# Design review: a nanobody against a DUF192 protein

The target was a DUF192 domain-containing protein from Myxococcia, possibly one domain of the full protein.

Target sequence: MRWIVLAGSLVFASCRSSSAPVEPGAPARSVAPARVTPPARTGPSVRVLRQSGAPVDISVEVVREPRTRERGLMFRRDMDEDHGMIFVFPRPDHQVFWMHNTILPLDMIFIRADRTILGIVKNATPETDDPREVPGDSLYVLEVNGGFSDRHHLSAGDRVEFTDIPPASE

Starting nanobody: QVQLVESGGGLVQAGGSLRLSCAASGSIFEDLVIGWYRQAPGKQRDFLAVIKNEGNAKYADSVKGRFTISRDNAKNTAYLQMNSLKVEDTAVYYCAAFPPSRHGLAYWGQGTQVTVSS

Co-folded model of the target and the binder:
């Protein structure tokens, strides 16, 4: 979104040149290429293209090595609604997660190599030992706050786009 | 590197009992969380139970009260005691070992067949 502030601006009012009668000296000003949204978030992010509604943007921490994937969001006390962690693997495989030492409730969004959502484990209970998995192979797993997928209407089959997410180092 | 071998499967009548074993070799067994899973023909692999090194166990609702997981760290072996077996318990049963982490490669056994006849 972009705001144009016209200090001392007069004076004129015309912002649209639609079907108005031709008036001398009244060009439309509001047709400027105004950005209606704030500047894009910098840093790694995931955009989910929902089947209905606007895309959802999520800033992410990227984990691409075995040690950091094993750590994940352990001991994290809070996380912003529009923030998450993306796990990047070296090859598609059947990924299994659990809530070991994990205090935050999480949604786990399993993503195929072709960048479509394979499935979602919703609202995983903190500090539970049962494995979390979906049928099929994933190259990425995106973790967000528990309930996020329902609040934002994310579904299996939704496409995702990545910004600044490098491949796994190993 | 961990290798897991399940044993103790077989044919059993409904209402009967069976004890499965999972023998581990290769790695430090005490560091692993051990789980049992099953897969019936044409179905997804189902979680049954896990047990941590300190003996804390958790169960799927579908088997709570009928199945008991245990481990003997001196023998590098985990067990699944299955009581009050039903025909719907017919499946291939798998042992799995997990590092204590958010994610890690699971080690899987080959599986052992359990068939419950009515």
């Amino acid at each position: 979104m972009r705001w144009i502030v016209l200090a001392g601006s007069l004076v004129f009012a015309s912002c649209r040149s639609s079907s108005a009668p031709v008036e001398p000296g009244a060009p439309a000003r509001s047709v400027a290429p105004a950005r209606v949204t704030p500047p894009a978030r910098t840093g790694p992010s995931v955009r989910v293209l929902r089947q209905s509604g606007a895309p959802v943007d999520i800033s992410v921490e990227v984990v691409r090595e075995p040690r950091t994937r094993e750590r994940g969001l352990m001991f994290r006390r809070d996380m912003d609604e529009d923030h998450g962690m993306i796990f990047v693997f070296p090859r598609p495989d059947h990924q299994v997660f659990w809530m070991h030492n994990t205090i935050l409730p999480l949604d786990m969004i399993f993503i195929r190599a072709d960048r479509t959502i394979l499935g979602i484990v919703k609202n995983a209970t903190p500090e539970t030992d049962d494995p979390r998995e979906v049928p099929g192979d994933s190259l990425y797993v995106l973790e967000v706050n528990g309930g996020f997928s329902d609040r934002h209407h994310l579904s299996a089959g939704d496409r995702v786009e990545f910004t600044d997410i490098p491949p796994a180092s190993e | 590197q961990v290798q897991l071998v399940e044993s103790g499967g077989g044919l059993v009548q409904a209402g009967g009992s069976l004890r499965l074993s999972c023998a581990a070799s290769g790695s430090i067994f005490e560091d692993l969380v051990i789980g049992w899973y099953r897969q019936a023909p044409g179905k997804q692999r189902d979680f049954l139970a896990v047990i941590k090194n300190e003996g804390n166990a958790k169960y799927a609702d579908s088997v709570k009260g009928r199945f008991t997981i245990s481990r003997d760290n001196a023998k590098n072996t985990a067990y699944l005691q299955m009581n009050s077996l039903k025909v719907e318990d017919t499946a291939v049963y798998y042992c799995a070992a997990f590092p204590p982490s958010r994610h890690g490669l699971a080690y899987w056994g080959q599986g052992t067949q359990v068939t419950v006849s009515s």

The site consisted mostly of target loops. It included a pocket lined by Met74, Phe87, Phe97, Thr102 and Glu143, flanked by Glu70 and Trp98, and an acidic patch at Asp129 and Asp130. The binder's third variable loop, CDR3, reached into the pocket, while CDR2 and the framework met the patch.

All structures and binding outcomes here were computed, not measured. Residues are numbered sequentially along each chain, and mutations always refer to the binder.

## 1. Lys52Gln/Phe98Leu/Pro100Ala/Arg102Ser

Binder Lys52 and Arg102 had formed salt bridges with target Asp129 and Glu143, while binder Phe98 and Pro100 lay against target Trp98 and His100. Predicted affinity stayed about level, and the starting sequence remained the working design.

The pose shifted and both bridges vanished, but binder His103 picked up hydrogen bonds to the backbone of target Glu70 and Trp98, which may have compensated.

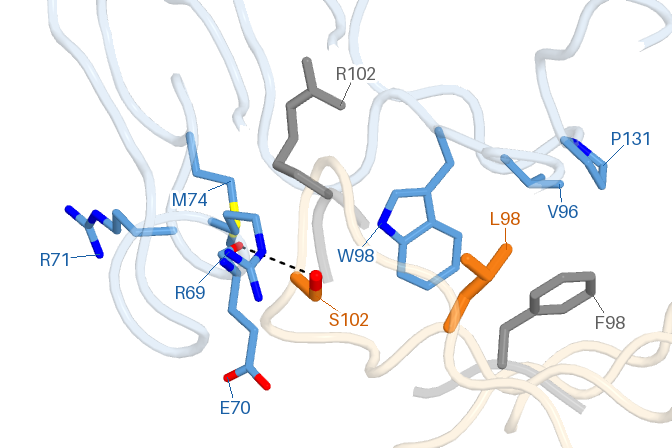
Arg102Ser and Phe98Leu, with old side chains in gray, new ones in orange, and target Glu70, Met74, Val96 and Trp98 in blue. In every panel, a dashed line is a polar contact in that particular model; the discussion ignores those that don't recur across predictions.

## 2. Ser101Asp/His103Phe

Binder Ser101 had touched target Glu70, and binder His103 had met target Phe89 and Phe97 while hydrogen-bonding to Gln95. When both were replaced, contact with the target was predicted to weaken, and the pair was dropped.

No reliable pose emerged. Repulsion between the new aspartate and target Glu70 was one plausible cause.

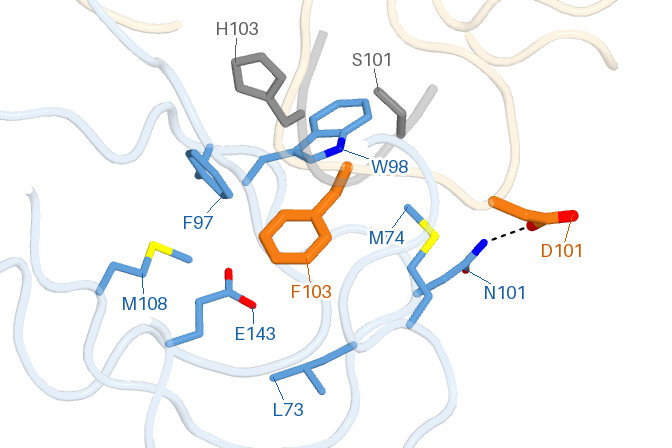
His103Phe and Ser101Asp with target Met74, Phe97 and Trp98.

## 3. Phe98Trp

Binder Phe98 had rested against target Trp98. Phe98Trp was expected to strengthen the complex, and this variant became the working design.

The tryptophan kept the same partner, and binder Lys58 gained a salt bridge to target Asp130. The larger ring probably offered more aromatic surface for packing.

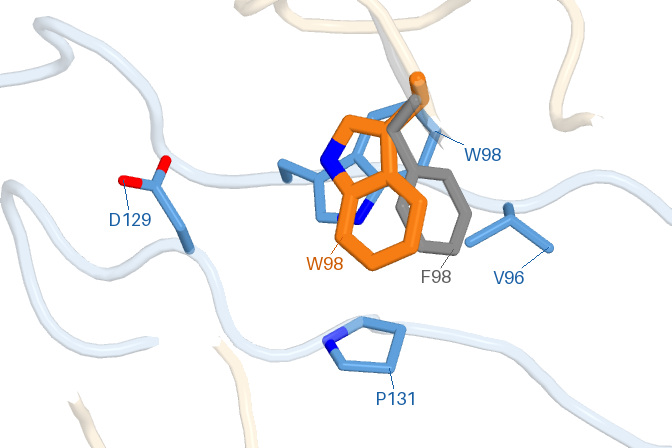
Phe98Trp with target Val96, Trp98 and Pro131.

## 4. Trp98Phe/Ser101Arg/Arg102Thr/Gly104Ala

Binder Trp98 and, faintly, Gly104 had touched target Trp98. Binder Ser101 had met target Glu70, with binder Arg102 filling the pocket. The variant showed a loss of predicted affinity and was set aside.

In a shifted pose, the alanine reached target Phe87 and Phe97, but the threonine kept only a backbone hydrogen bond, and the new arginine made glancing contacts. Lost pocket interactions may have gone uncompensated this time.

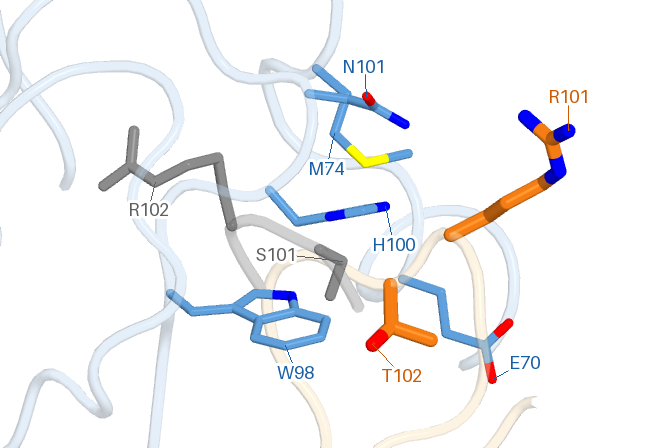
Arg102Thr and Ser101Arg with target Glu70, Met74 and Trp98, the old binder laid onto the new pose.

## 5. Val50Thr/Lys58His/Ser101Thr/Arg102Lys

Binder Val50 had grazed the acidic patch, and binder Ser101 had touched target Glu70. Binder Lys58 and Arg102 had paired with target Asp130 and Glu143. With these mutations applied, modelled binding weakened, and none was kept.

The binder could not be placed with confidence. Lysine retains arginine's charge but lacks its flat, multiply hydrogen-bonding head, which may have mattered in the pocket.

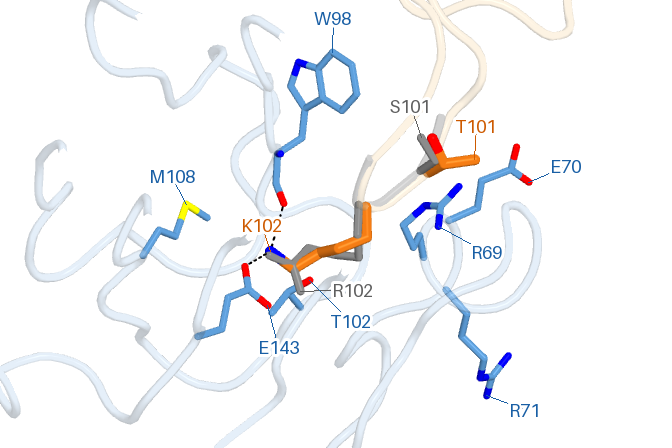
Arg102Lys and Ser101Thr with target Glu70, Thr102 and Glu143.

## 6. Lys58Tyr/Trp98Phe/Pro100Met/Ser101Asn

The original residues had contacted target Asp130, Trp98, His100 and Glu70, respectively. The set was expected to leave the complex about as stable, so the working design stood.

The methionine found no lasting partner. The tyrosine lay against target Asp130 and Pro131, and binder Tyr37 gained a hydrogen bond to target Glu133, perhaps offsetting the lost salt bridge.

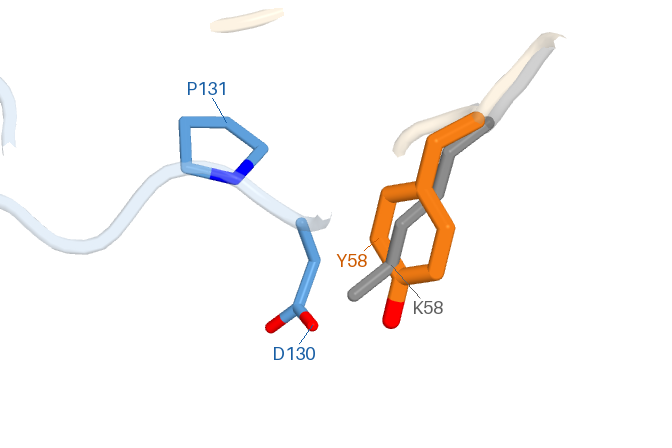
Lys58Tyr with target Asp130 and Pro131, the old binder laid onto the new pose.

## 7. Ser101Thr/Arg102His

Binder Ser101 had sat against target Glu70, while binder Arg102 bonded to target Thr102 and Glu143. The result was near parity in predicted affinity, and the working design was unchanged.

Threonine kept the contact with target Glu70. Histidine preserved the backbone bonds, hydrogen-bonded to target Thr102 and Glu143, and met target Phe87 and Phe97. Aromatic packing may have partly replaced the salt bridge.

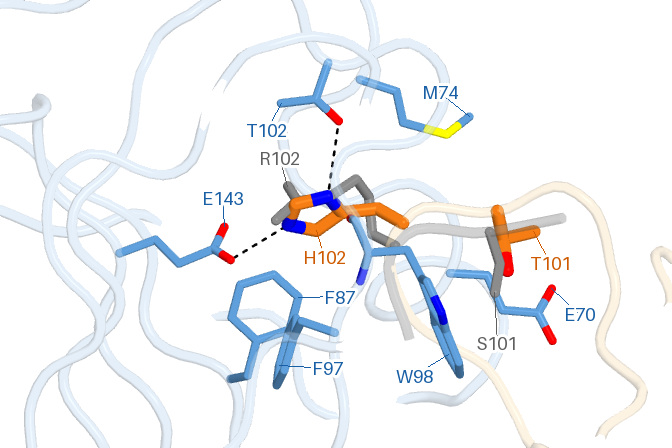
Arg102His and Ser101Thr with target Glu70, Phe87, Phe97 and Glu143.

## 8. Arg102Tyr/His103Asn

Binder Arg102 had occupied the pocket, with binder His103 against target Phe89 and Phe97. When both were mutated, binding was predicted to weaken sharply, and the variant was rejected.

There was no dependable pose. Tyrosine may have been too bulky for the pocket, and asparagine offered no ring to the target's phenylalanines.

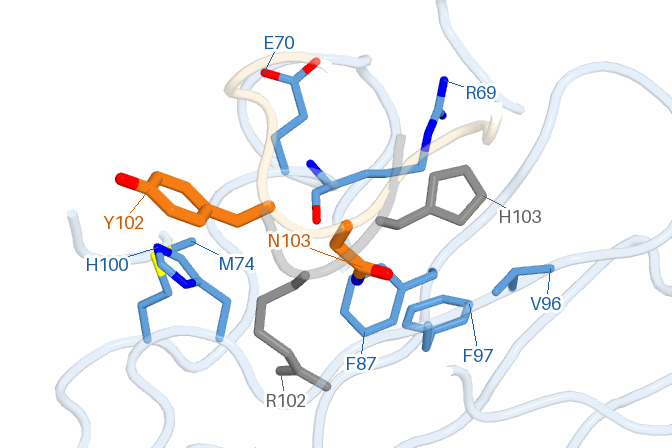
Arg102Tyr and His103Asn laid onto the earlier design's pose, with target Met74, Phe87 and Phe97.

## 9. Arg102His

Binder Arg102 had supplied the salt bridge to target Glu143. Arg102His alone was expected to weaken the complex and was not adopted.

Histidine made the same contacts as in variant 7, suggesting that they did not fully repay the lost charge pair. That comparison also indicated that Ser101Thr helped alongside histidine, though the contacts did not show why.

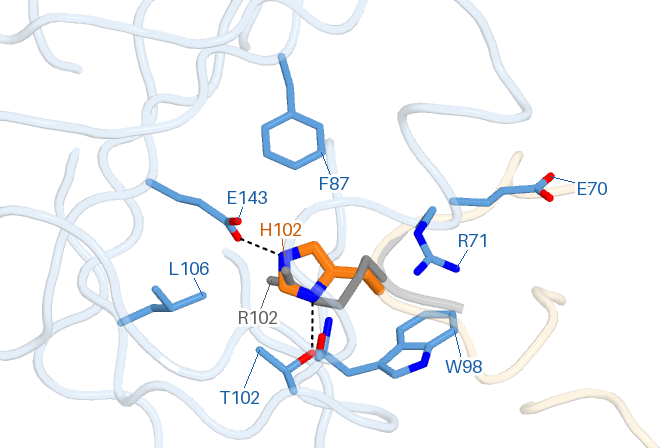
Arg102His with target Phe87, Thr102 and Glu143.

## 10. Arg102His/His103Glu

Binder Arg102 had paired with target Glu143, and binder His103 had touched target Phe89, Gln95 and Phe97. Predicted affinity fell, and the working design was retained.

The pose was uncertain. Beyond the cost of Arg102His, a carboxylate probably suited the aromatic surroundings poorly.

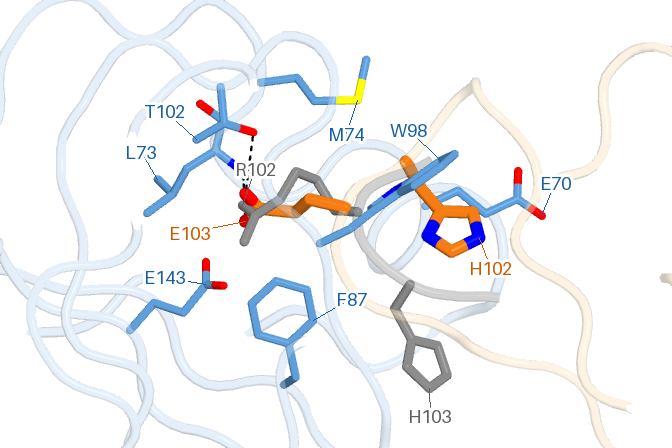
Arg102His and His103Glu with target Glu70, Phe87 and Glu143.

## 11. Lys58Asn/Arg102Tyr

Both original residues had formed salt bridges, to target Asp130 and Glu143. Once they were replaced, contact with the target was predicted to weaken, and the pair was discarded.

No trustworthy pose was found. As in variant 8, tyrosine may have fitted the pocket badly, although it was never tested alone.

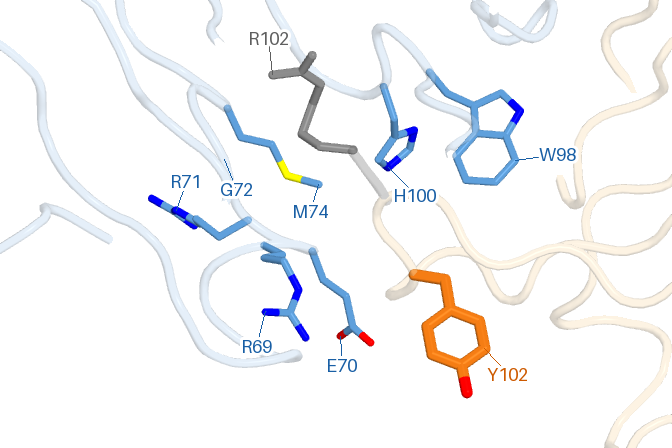
Arg102Tyr laid onto the earlier design's pose, with target Glu70, Gly72 and Met74.

## 12. Ser101Thr/Arg102His/Gly104Ile/Leu105Lys

In the binder, Ser101 and Arg102 had held the pocket's rim and interior, Gly104 had only brushed target Trp98, and Leu105 had lacked a steady partner. The combination was expected to strengthen the complex and became the working design.

Isoleucine packed against target Val96, Phe97 and Trp98, forming a backbone-to-backbone hydrogen bond with Val96. Histidine filled the pocket, threonine added a backbone bond to target Trp98, and lysine made no stable contact. Comparison with variant 7 pointed to Gly104Ile/Leu105Lys, with the isoleucine's hydrophobic packing the likelier contributor.

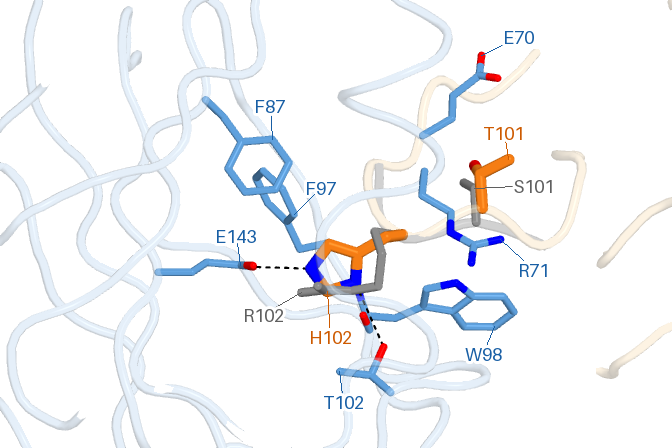
Arg102His and Ser101Thr with target Glu70, Phe97, Trp98 and Glu143.

## 13. Thr101Leu/His103Arg

Binder Thr101 had contacted target Glu70 and Trp98, and binder His103 had met target Arg69, Phe89, Gln95 and Phe97. The variant brought a large loss of predicted affinity and was dropped.

Its placement was unresolved. The new arginine may have been repelled by target Arg69, or leucine may have crowded the rim.

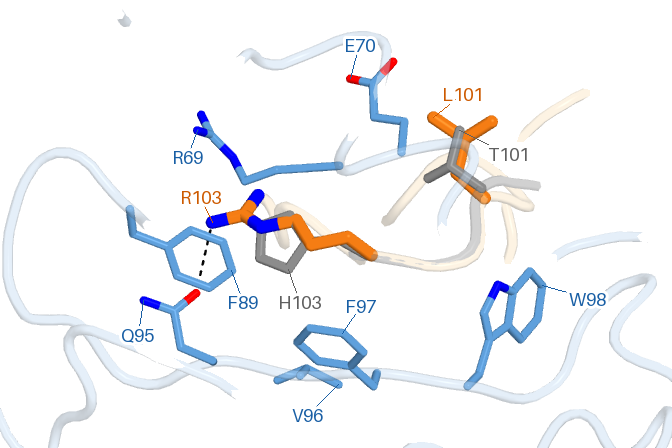
His103Arg and Thr101Leu with target Arg69, Glu70, Phe89 and Phe97.

## 14. Val33Asn/Lys52Ser/Trp98Ser/Ile104Pro

All four original residues had touched target Trp98, and the lysine had also paired with target Asp129. With these mutations in place, modelled binding weakened greatly, and none was carried forward.

The pose moved, both serines made only slight contact, and the backbone bond to target Val96 disappeared. Proline's lack of an amide hydrogen and the thinner packing around target Trp98 were both plausible causes.

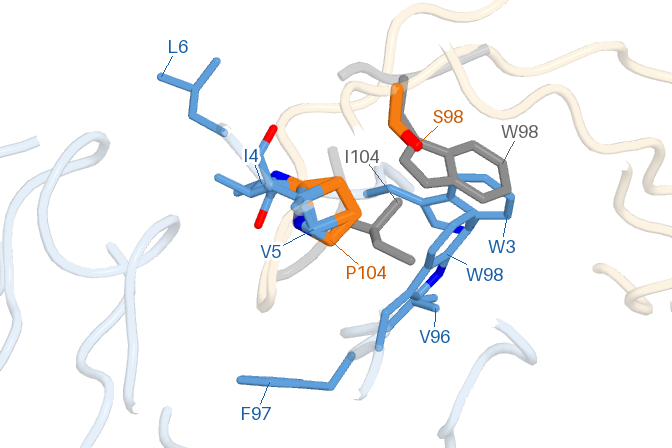
Ile104Pro and Trp98Ser with target Val96, Phe97 and Trp98.

## 15. Val33Ala/Lys58Ser

Binder Val33, in CDR1, had touched target Trp98, while binder Lys58 by now only skimmed target Asp130. The pair was expected to strengthen the complex greatly and entered the working design.

Alanine still met target Trp98, and serine grazed target Asp129. Binder Lys52 gained a hydrogen bond to target His100, and binder Phe47 regained target Asp130. Smaller side chains may have let their neighbors settle closer, though neither mutation was isolated.

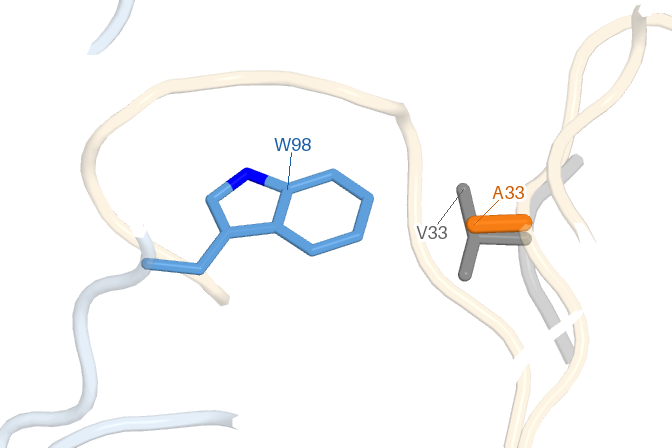
Val33Ala with target Trp98.

## 16. Val50Ile/Glu54Pro/Pro100Ile/Lys105Tyr

Binder Val50 had met target Asp129, and binder Pro100 had lain against target Trp98 and His100. The other two had no steady contacts. Predicted affinity dropped steeply, so the working design stood.

The pose shifted, with the isoleucines on target Pro131 and His100 and the tyrosine backbone bonded to target Val96. Binder Lys52 lost its packing against target Trp98 and its bond to His100, suggesting that added bulk had disturbed the fit.

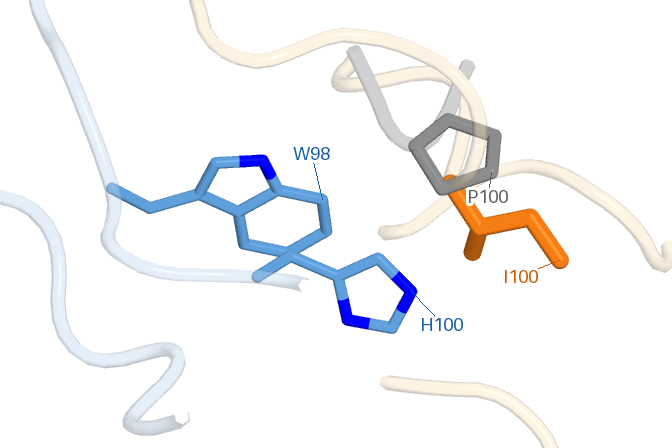
Pro100Ile with target Trp98 and His100.

## 17. Lys52Tyr/Pro100Arg

Both original residues had contacted target Trp98 and His100, with the lysine also bridging to target Asp129. When they were exchanged, binding was predicted to weaken markedly, and the variant was rejected.

No convincing pose remained. Two large side chains may have crowded this surface while removing the salt bridge.

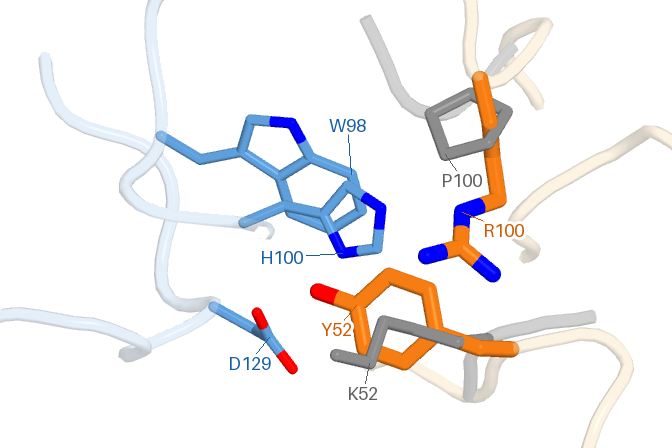
Lys52Tyr and Pro100Arg laid onto the earlier design's pose, with target Trp98, His100 and Asp129.

## 18. Glu30Ser/Pro99Lys/His103Phe/Ala106Pro

Of these binder residues, only His103 had made steady contacts, with target Phe89, Gln95 and Phe97. The set was expected to leave the complex essentially unchanged and was not adopted.

Phenylalanine kept those neighbors without the hydrogen bond, and the lysine formed a salt bridge with target Glu70, while binder Ile104 lost target Phe97. Gains and losses apparently balanced.

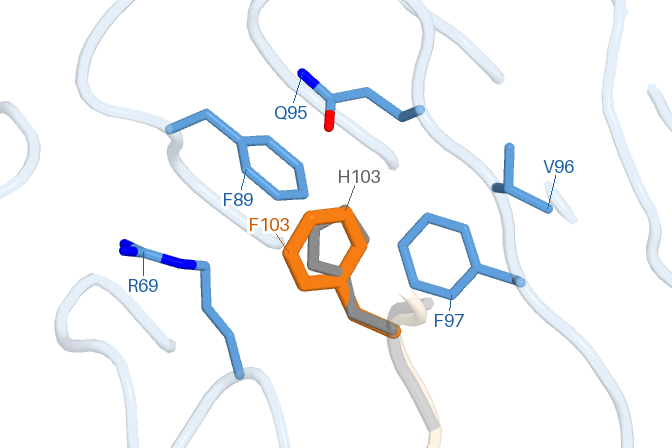
His103Phe with target Phe89, Gln95 and Phe97.

## The final design

Variant 15 was the best overall, with far better predicted binding than the start and a confidently modelled interface. It carried Val33Ala/Lys58Ser/Phe98Trp/Ser101Thr/Arg102His/Gly104Ile/Leu105Lys.

Final sequence: QVQLVESGGGLVQAGGSLRLSCAASGSIFEDLAIGWYRQAPGKQRDFLAVIKNEGNASYADSVKGRFTISRDNAKNTAYLQMNSLKVEDTAVYYCAAWPPTHHIKAYWGQGTQVTVSS

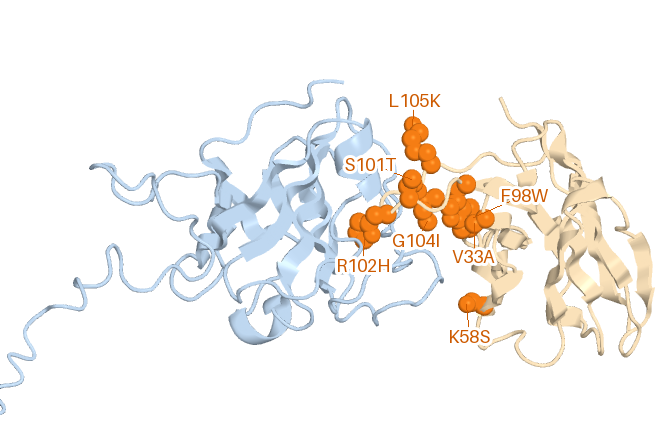
The final complex, with the target pale blue, the binder pale orange, and side chains that differ from the start as orange spheres.

## What this target wants from a binder

The predictions favored a CDR3 that hydrogen-bonded to the backbone of target Glu70, Val96 and Trp98. At binder position 102, the pocket suited a flat hydrogen-bond donor able to reach target Glu143: arginine, or histidine supported by threonine at binder position 101. Binder position 103 suited a ring, either histidine or, in one combination, phenylalanine.

Around target Trp98, the favored binder residues were tryptophan at 98, proline at 100 and a hydrophobic isoleucine at 104, with Lys52 also reaching target His100 and Asp129. Small side chains at binder positions 33 and 58 were favored as a pair.

The predictions argued against variants with tyrosine or lysine at binder position 102, charged residues or asparagine at 103, charged residues or leucine at 101, proline at 104, or added bulk at both 52 and 100. These all came from combined mutations, so they remain cautions about the individual residues.